Designing a minibinder against a bacterial GIY-YIG domain-containing protein

The site on this target combines a β-strand with helices that mix greasy and charged side chains. A binder must cover the nonpolar surface while satisfying the polar groups it takes out of water. Every structure and binding effect here is computed, not measured.

Target sequence: MKYIYFLQSRKYNKYIYVGLTNNLKRRFSEHNSDKSKLSTAPYRPFTLIGYIALKVESKARELEQYFKSGSGRAFLKKRILPGEAQRA

Starting binder, 90 residues: MSEFEKRLKKIEEIASDGDFEIAFKRPKGTFSIMRAKSDEGRKALAALLLLAASYDNSYSEETRKEFEAKAEELAKESGFDPLDIFFPED

A model of the two together, with the target as the first chain:
């Protein structure tokens, strides 16, 4: 099972990270680790705001690339994030 | 083939796959989870992807409105409203 996942920085609430993994729990813990060597380390801690899980890797990579694009990130910011993307 | 039709075909191809699980956090902190194990589930995934495409500024405003309209149609047919997942009412 492949997970396309979306993290929001609690420190910088407009920062959204999009990733792909076969083990979501482990990868989320790695992003939040005090010993993180990931490029996301300066933006810790993260909240998991969503994921899409599917079996076909090529389709998962297509979705990952879409959500990493400027348009995909704009969608995530406007439709998924509470408070910042949708206000009455 | 229009840009709308090209993107729709791609989205339907992606959504034609087997089991899916989609989870997004609600404002109250709980997750809404849907599993695309049926034709209704595949339509819900397609509606999600079309709604996302309506934010892609590389398409004209007219094309983006077509994506949004198709997304609403598929969500209604699926019995699932992806807007309730992404922007739930408090």

Each step makes one or more replacements in the baseline, the best design so far. Residues belong to the binder unless marked as the target's.

1. Is Ile22→Val, in the first strand, expected to keep, gain or lose binding? It is likely to gain a great deal, and Val22 enters the baseline. Both side chains rest against target Ile52, while Lys25 gains a backbone hydrogen bond with target Arg79. Valine suits a strand as isoleucine does but is one carbon smaller, which may let the surfaces settle together.

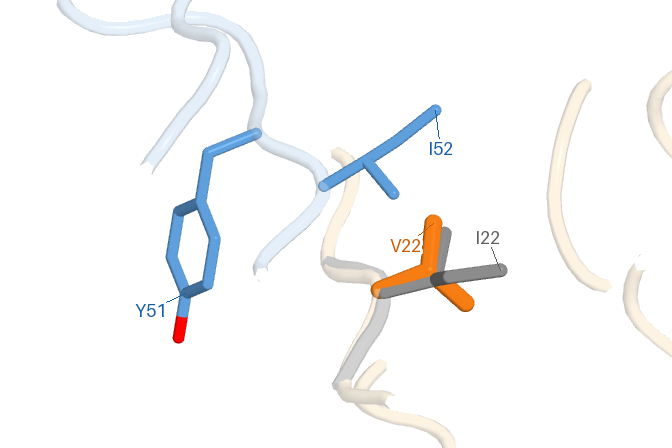
Ile22→Val beside target Tyr51 and Ile52, with the old side chain gray, the new one orange and target residues blue. Here and below, any dashes link polar atoms that lie close in one sampled model; the text follows the consensus of the predictions, so the two can differ.

2. Is Arg7→Met, in the first helix, predicted to improve on the baseline? No, it is a large setback. Arg7 lies against target Tyr66, whereas methionine finds no lasting partner. A positive guanidinium group can interact favorably with an aromatic ring, and a neutral side chain is probably a poor substitute.

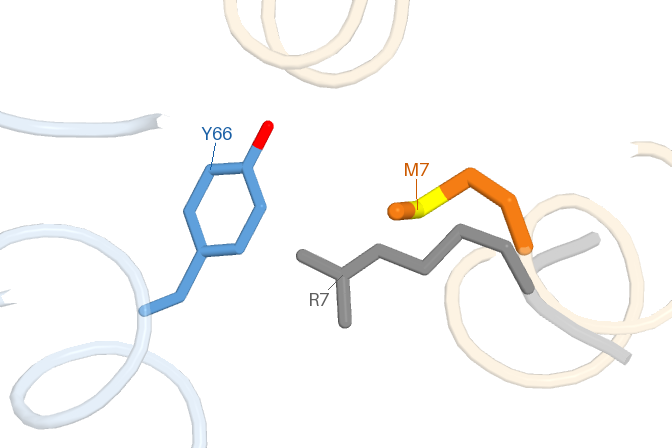
Arg7→Met with target Tyr66.

3. If the baseline acquires Arg7→Met, Glu40→Asp in the second helix and Phe86→Leu in the fourth, which way does predicted binding move? Sharply downward. The contact with target Tyr66 disappears again, and position 40 has no stable partner in either form. Leu86 keeps a backbone hydrogen bond with target Arg79 but loses phenylalanine's contact with target Phe75. Met7 alone is costly, so the other replacements cannot be judged.

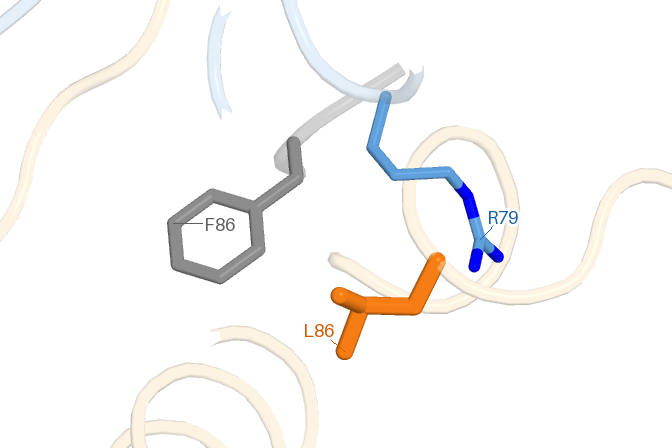
Phe86→Leu near target Arg79, with the earlier binder laid onto the new pose.

4. Is the combination of Arg7→Met, Tyr55→Met in the second helix and Asp56→Gln in the following loop affinity-enhancing, affinity-reducing or neutral? Strongly affinity-reducing, by prediction. In the baseline, Tyr55 leans on target Lys78, and Asp56 sits against target Gly70 and hydrogen-bonds to target Ser71. The variant cannot be placed reliably on the target, and the blame cannot be divided among its replacements.

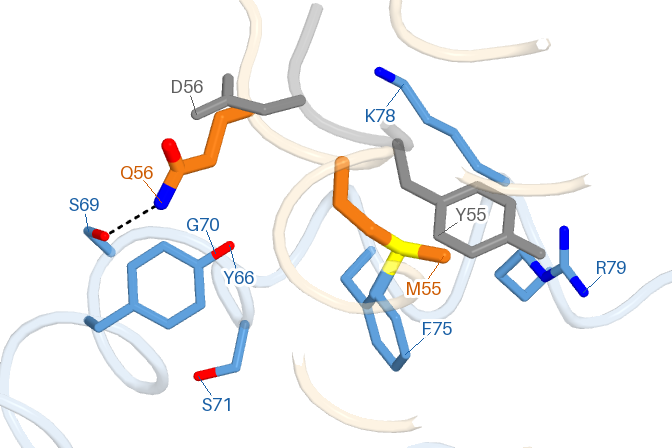
Asp56→Gln and Tyr55→Met among target residues including Ser71, Phe75 and Lys78.

5. Should we expect Val22→Ile, Phe31→Leu in the second strand and Phe86→Leu together to keep, gain or lose binding? They are likely to lose it. Position 22 leaves target Ile52 and position 31 leaves target Leu48, both now only grazing target Tyr51. Leu86 has no lasting partner. Nonpolar coverage seems to suffer at these positions, though no single replacement is isolated.

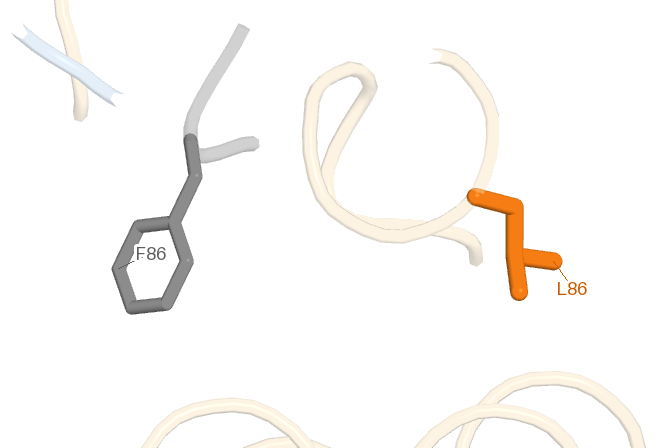
Phe86→Leu, with the earlier binder laid onto the new pose and no target residue close enough to draw.

6. Does Glu13→Asp, in the first helix, make a better predicted binder? No, a worse one. Either acid makes a backbone hydrogen bond with target Lys59, so the local contact explains little. The cost may lie elsewhere: Arg7 leaves target Tyr66, and Asp56 loses its bond to the backbone of target Ser71.

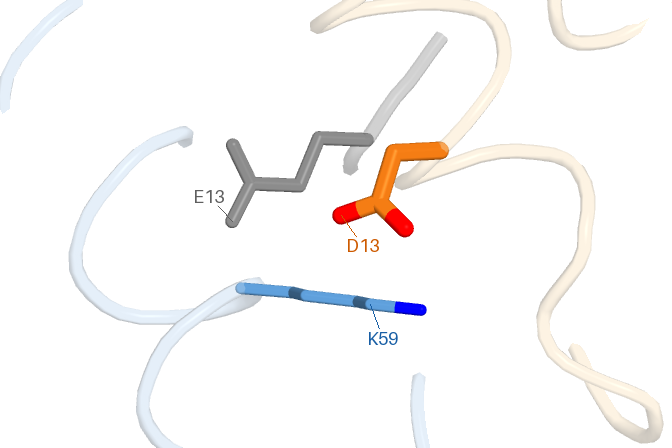
Glu13→Asp beside target Lys59.

7. Suppose the baseline takes Ala53→Arg, in the second helix: where does binding go? Far downward, most likely. Alanine just brushes target Tyr66 and Ser71, and with arginine no dependable complex emerges. Light contact need not mean spare room, and a long, charged side chain may crowd this spot.

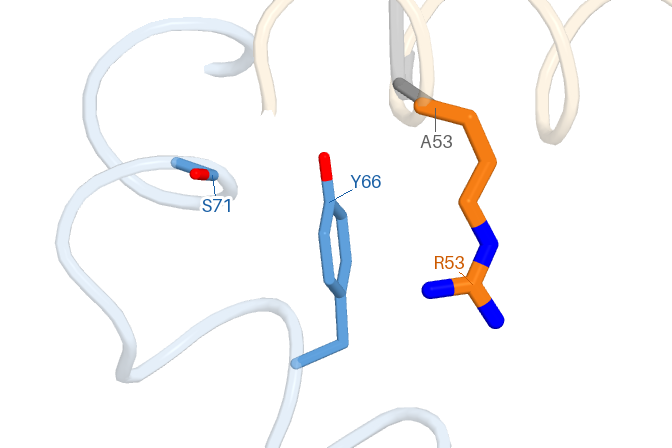
Ala53→Arg near target Tyr66 and Ser71.

8. How would you classify Lys25→Arg, in the first strand? As strongly affinity-reducing in the prediction. Both residues touch target Thr47 and Ile49 and pair with the latter's backbone, but arginine lacks the backbone hydrogen bond with target Arg79. Asp56 also loses its bond to the backbone of target Ser71. The charge is unchanged, so the broader tip may be what fits poorly.

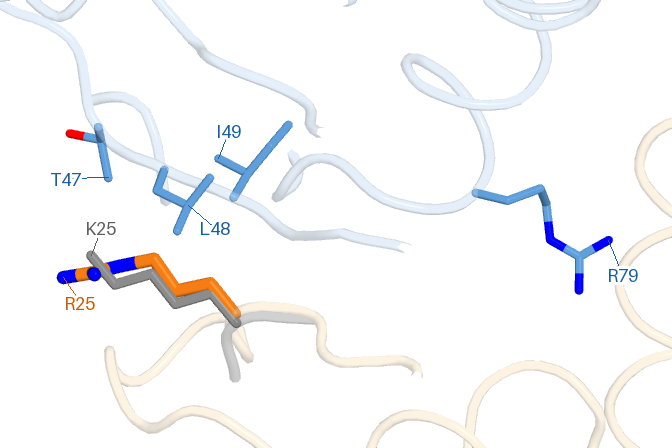
Lys25→Arg with target Thr47, Leu48, Ile49 and Arg79.

9. Is binding expected to hold, rise or fall with Asp56→Ser, in the loop after the second helix? It is likely to fall steeply. Aspartate hydrogen-bonds to both the side chain and the backbone of target Ser71, while the serine variant has no trustworthy placement. A carboxylate at just this reach may be needed, which would also fit the result with glutamine in step 4.

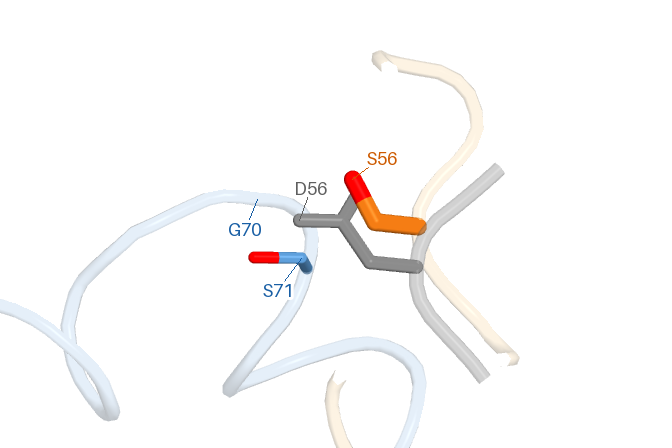
Asp56→Ser beside target Gly70 and Ser71.

10. Are Leu45→Phe and Ala52→Met, both in the second helix, predicted to beat the baseline when joined by Phe86→Leu? Yes, and all three are carried forward. Leu45 has no stable partner, but Phe45 reaches target Ile52 and Leu63. Met52 keeps alanine's contact with target Phe75 and adds target Phe67. Leu86 retains its predecessor's contacts with target Phe75 and Arg79. Fuller burial of the greasy surface is a plausible reason, but the credit belongs to the group.

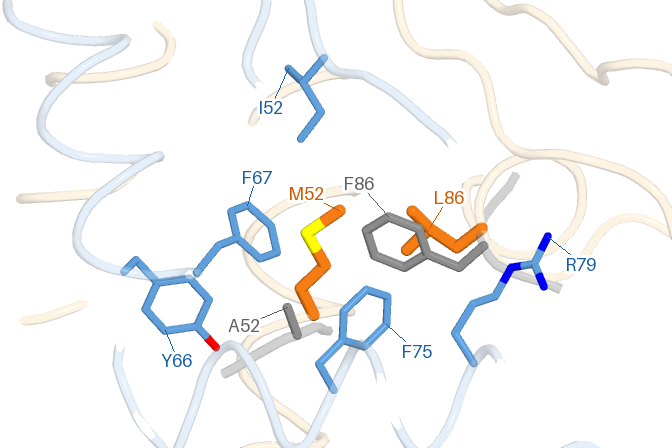
Ala52→Met and Phe86→Leu with target residues including Phe67, Phe75 and Arg79.

11. With Phe20→Leu in the first strand, which direction does modelled binding take? Steeply downward. Phe20 only skims target Ala53, yet the leucine variant has no reliable position on the target. So slight a contact does not explain the result, and the ring may instead help support the binder's own strand.

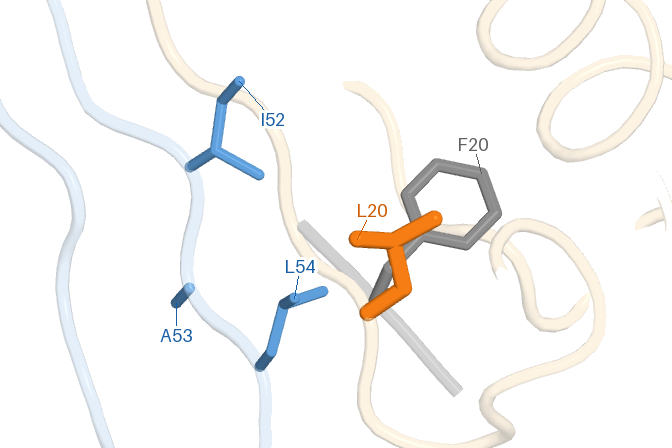
Phe20→Leu near target Ile52, Ala53 and Leu54.

12. On the present baseline, is Glu13→Asp enhancing, reducing or neutral? It is predicted to enhance affinity, and Asp13 is kept. Locally this is puzzling: Glu13 grazes target Lys59, whereas Asp13 sits near the like charge of target Glu62, and Lys10 loses its salt bridge to that residue. However, Arg7 gains a hydrogen bond to target Ser71, Ile11 meets target Tyr66, and Asp17 gains a backbone hydrogen bond with target Lys59. Taken with step 6, this suggests that the replacement acts through the seating of the first helix, which depends on the rest of the binder.

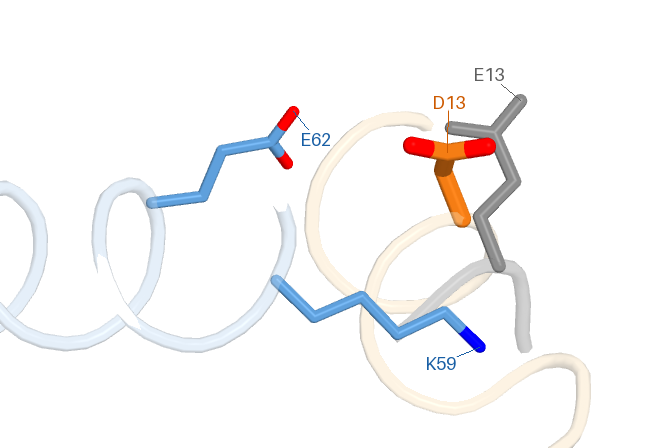
Glu13→Asp with target Lys59 and Glu62.

13. Is Arg7→Met now expected to keep, gain or lose binding? It is likely to lose a great deal. Arg7 here lies against target Tyr66 and hydrogen-bonds to target Ser69 and Ser71, and methionine does none of this. The binder shifts, with Ile11 leaving target Tyr66 and Ile14 leaving target Glu62 and Leu63. Arginine appears to anchor the helix.

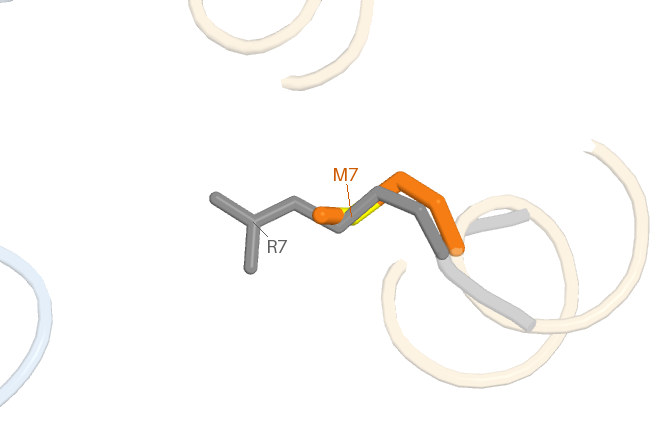
Arg7→Met, with the earlier binder laid onto the new pose and no target residue close enough to draw.

14. Would Ala46→Val, in the second helix, be a predicted improvement? No, it falls far behind. Neither residue has a lasting target contact, but the binder moves, breaking the Arg7 bond to target Ser71 and the Ile11 contact with target Tyr66. Valine is bulkier and less suited to helices, so it may disturb the binder's own packing.

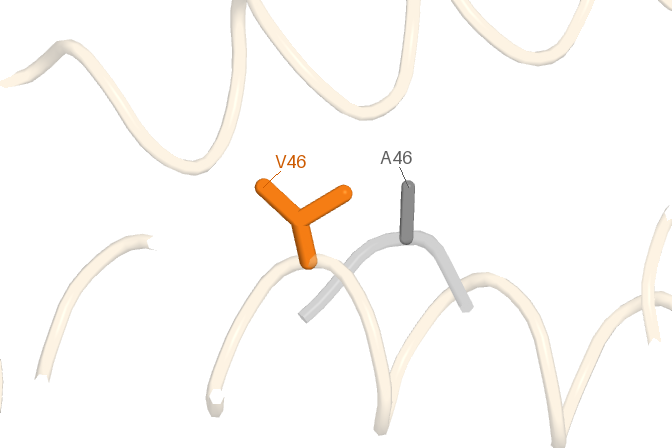
Ala46→Val, with no target residue close enough to draw.

15. If Val22→Ile alone restores the original strand residue, how does binding move? Well downward, most likely. Isoleucine still touches target Ile52, but the binder shifts, and Arg7 and Ile11 both leave target Tyr66. A new salt bridge from Asp13 to target Lys59 does not appear to compensate. As step 1 suggests, the extra carbon seems to hinder the fit.

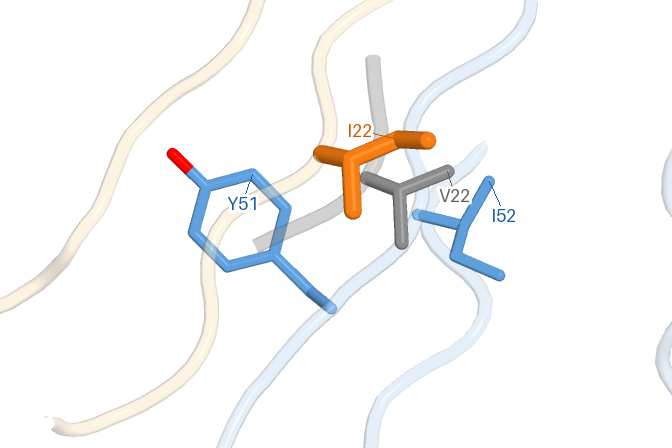
Val22→Ile beside target Tyr51 and Ile52.

16. Which class does Phe45→Glu, in the second helix, fall into? Strongly affinity-reducing, as computed. The ring covers target Ile52 and Leu63, and the glutamate variant yields no convincing complex. These hydrocarbon side chains offer a carboxylate nothing in return for the water it would lose, which probably explains the drop.

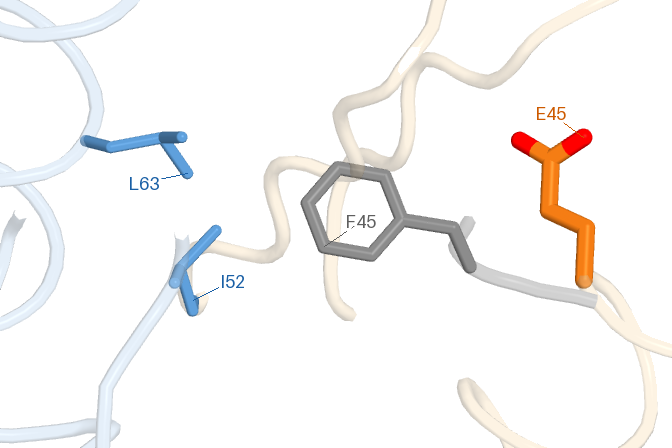
Phe45→Glu near target Ile52 and Leu63, with the variant laid onto the earlier design's pose.

17. Should Ala23→Glu, in the first strand, keep, gain or lose binding? It is expected to lose heavily. Both residues rest on target Tyr51 and pair with its backbone, so the local contacts leave the cause unclear. The binder does shift: Arg7 trades target Tyr66 and Ser71 for a salt bridge to target Glu62, and Ile11 loses its hold on target Tyr66.

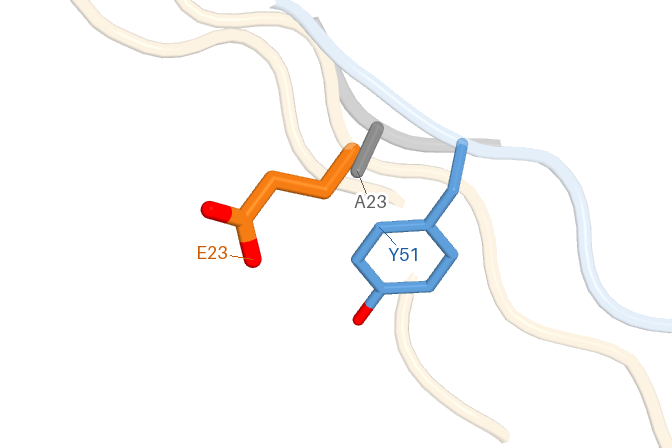
Ala23→Glu beside target Tyr51.

The best design overall is the baseline from step 12, carrying Glu13→Asp, Ile22→Val, Leu45→Phe, Ala52→Met and Phe86→Leu. It is predicted to bind far better than the start, with a confidently modelled interface.

Final binder: MSEFEKRLKKIEDIASDGDFEVAFKRPKGTFSIMRAKSDEGRKAFAALLLLMASYDNSYSEETRKEFEAKAEELAKESGFDPLDILFPED

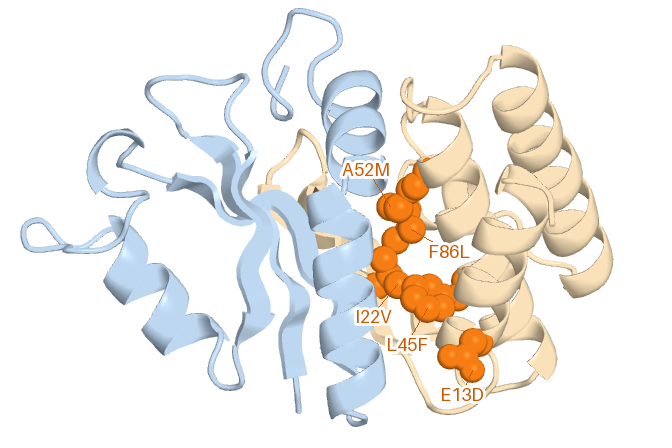
The whole final complex, with the target pale blue, the binder pale orange and side chains that differ from the start as orange spheres.

The predictions favor a binder that pairs its strand with the target's, using the backbones of Glu21, Ala23 and Lys25 against target Ala53, Tyr51 and Ile49. Along this strand they prefer phenylalanine at 20, compact valine at 22, alanine at 23 and lysine at 25. They also favor nonpolar side chains over target Ile52, Leu63, Phe67 and Phe75, supplied by Phe45, Leu49 and Met52. Beside this patch, the favored polar anchors are Arg7, meeting target Tyr66, Ser69 and Ser71, and Asp56, bonded to target Ser71. Aspartate at 13 is favored only in the later background.

The same predictions argue against weakening either anchor, putting charge at 23 or 45, and enlarging the alanines at 46 and 53. They also caution against assuming that a conservative replacement is harmless, or that a new salt bridge repays the loss of a close fit.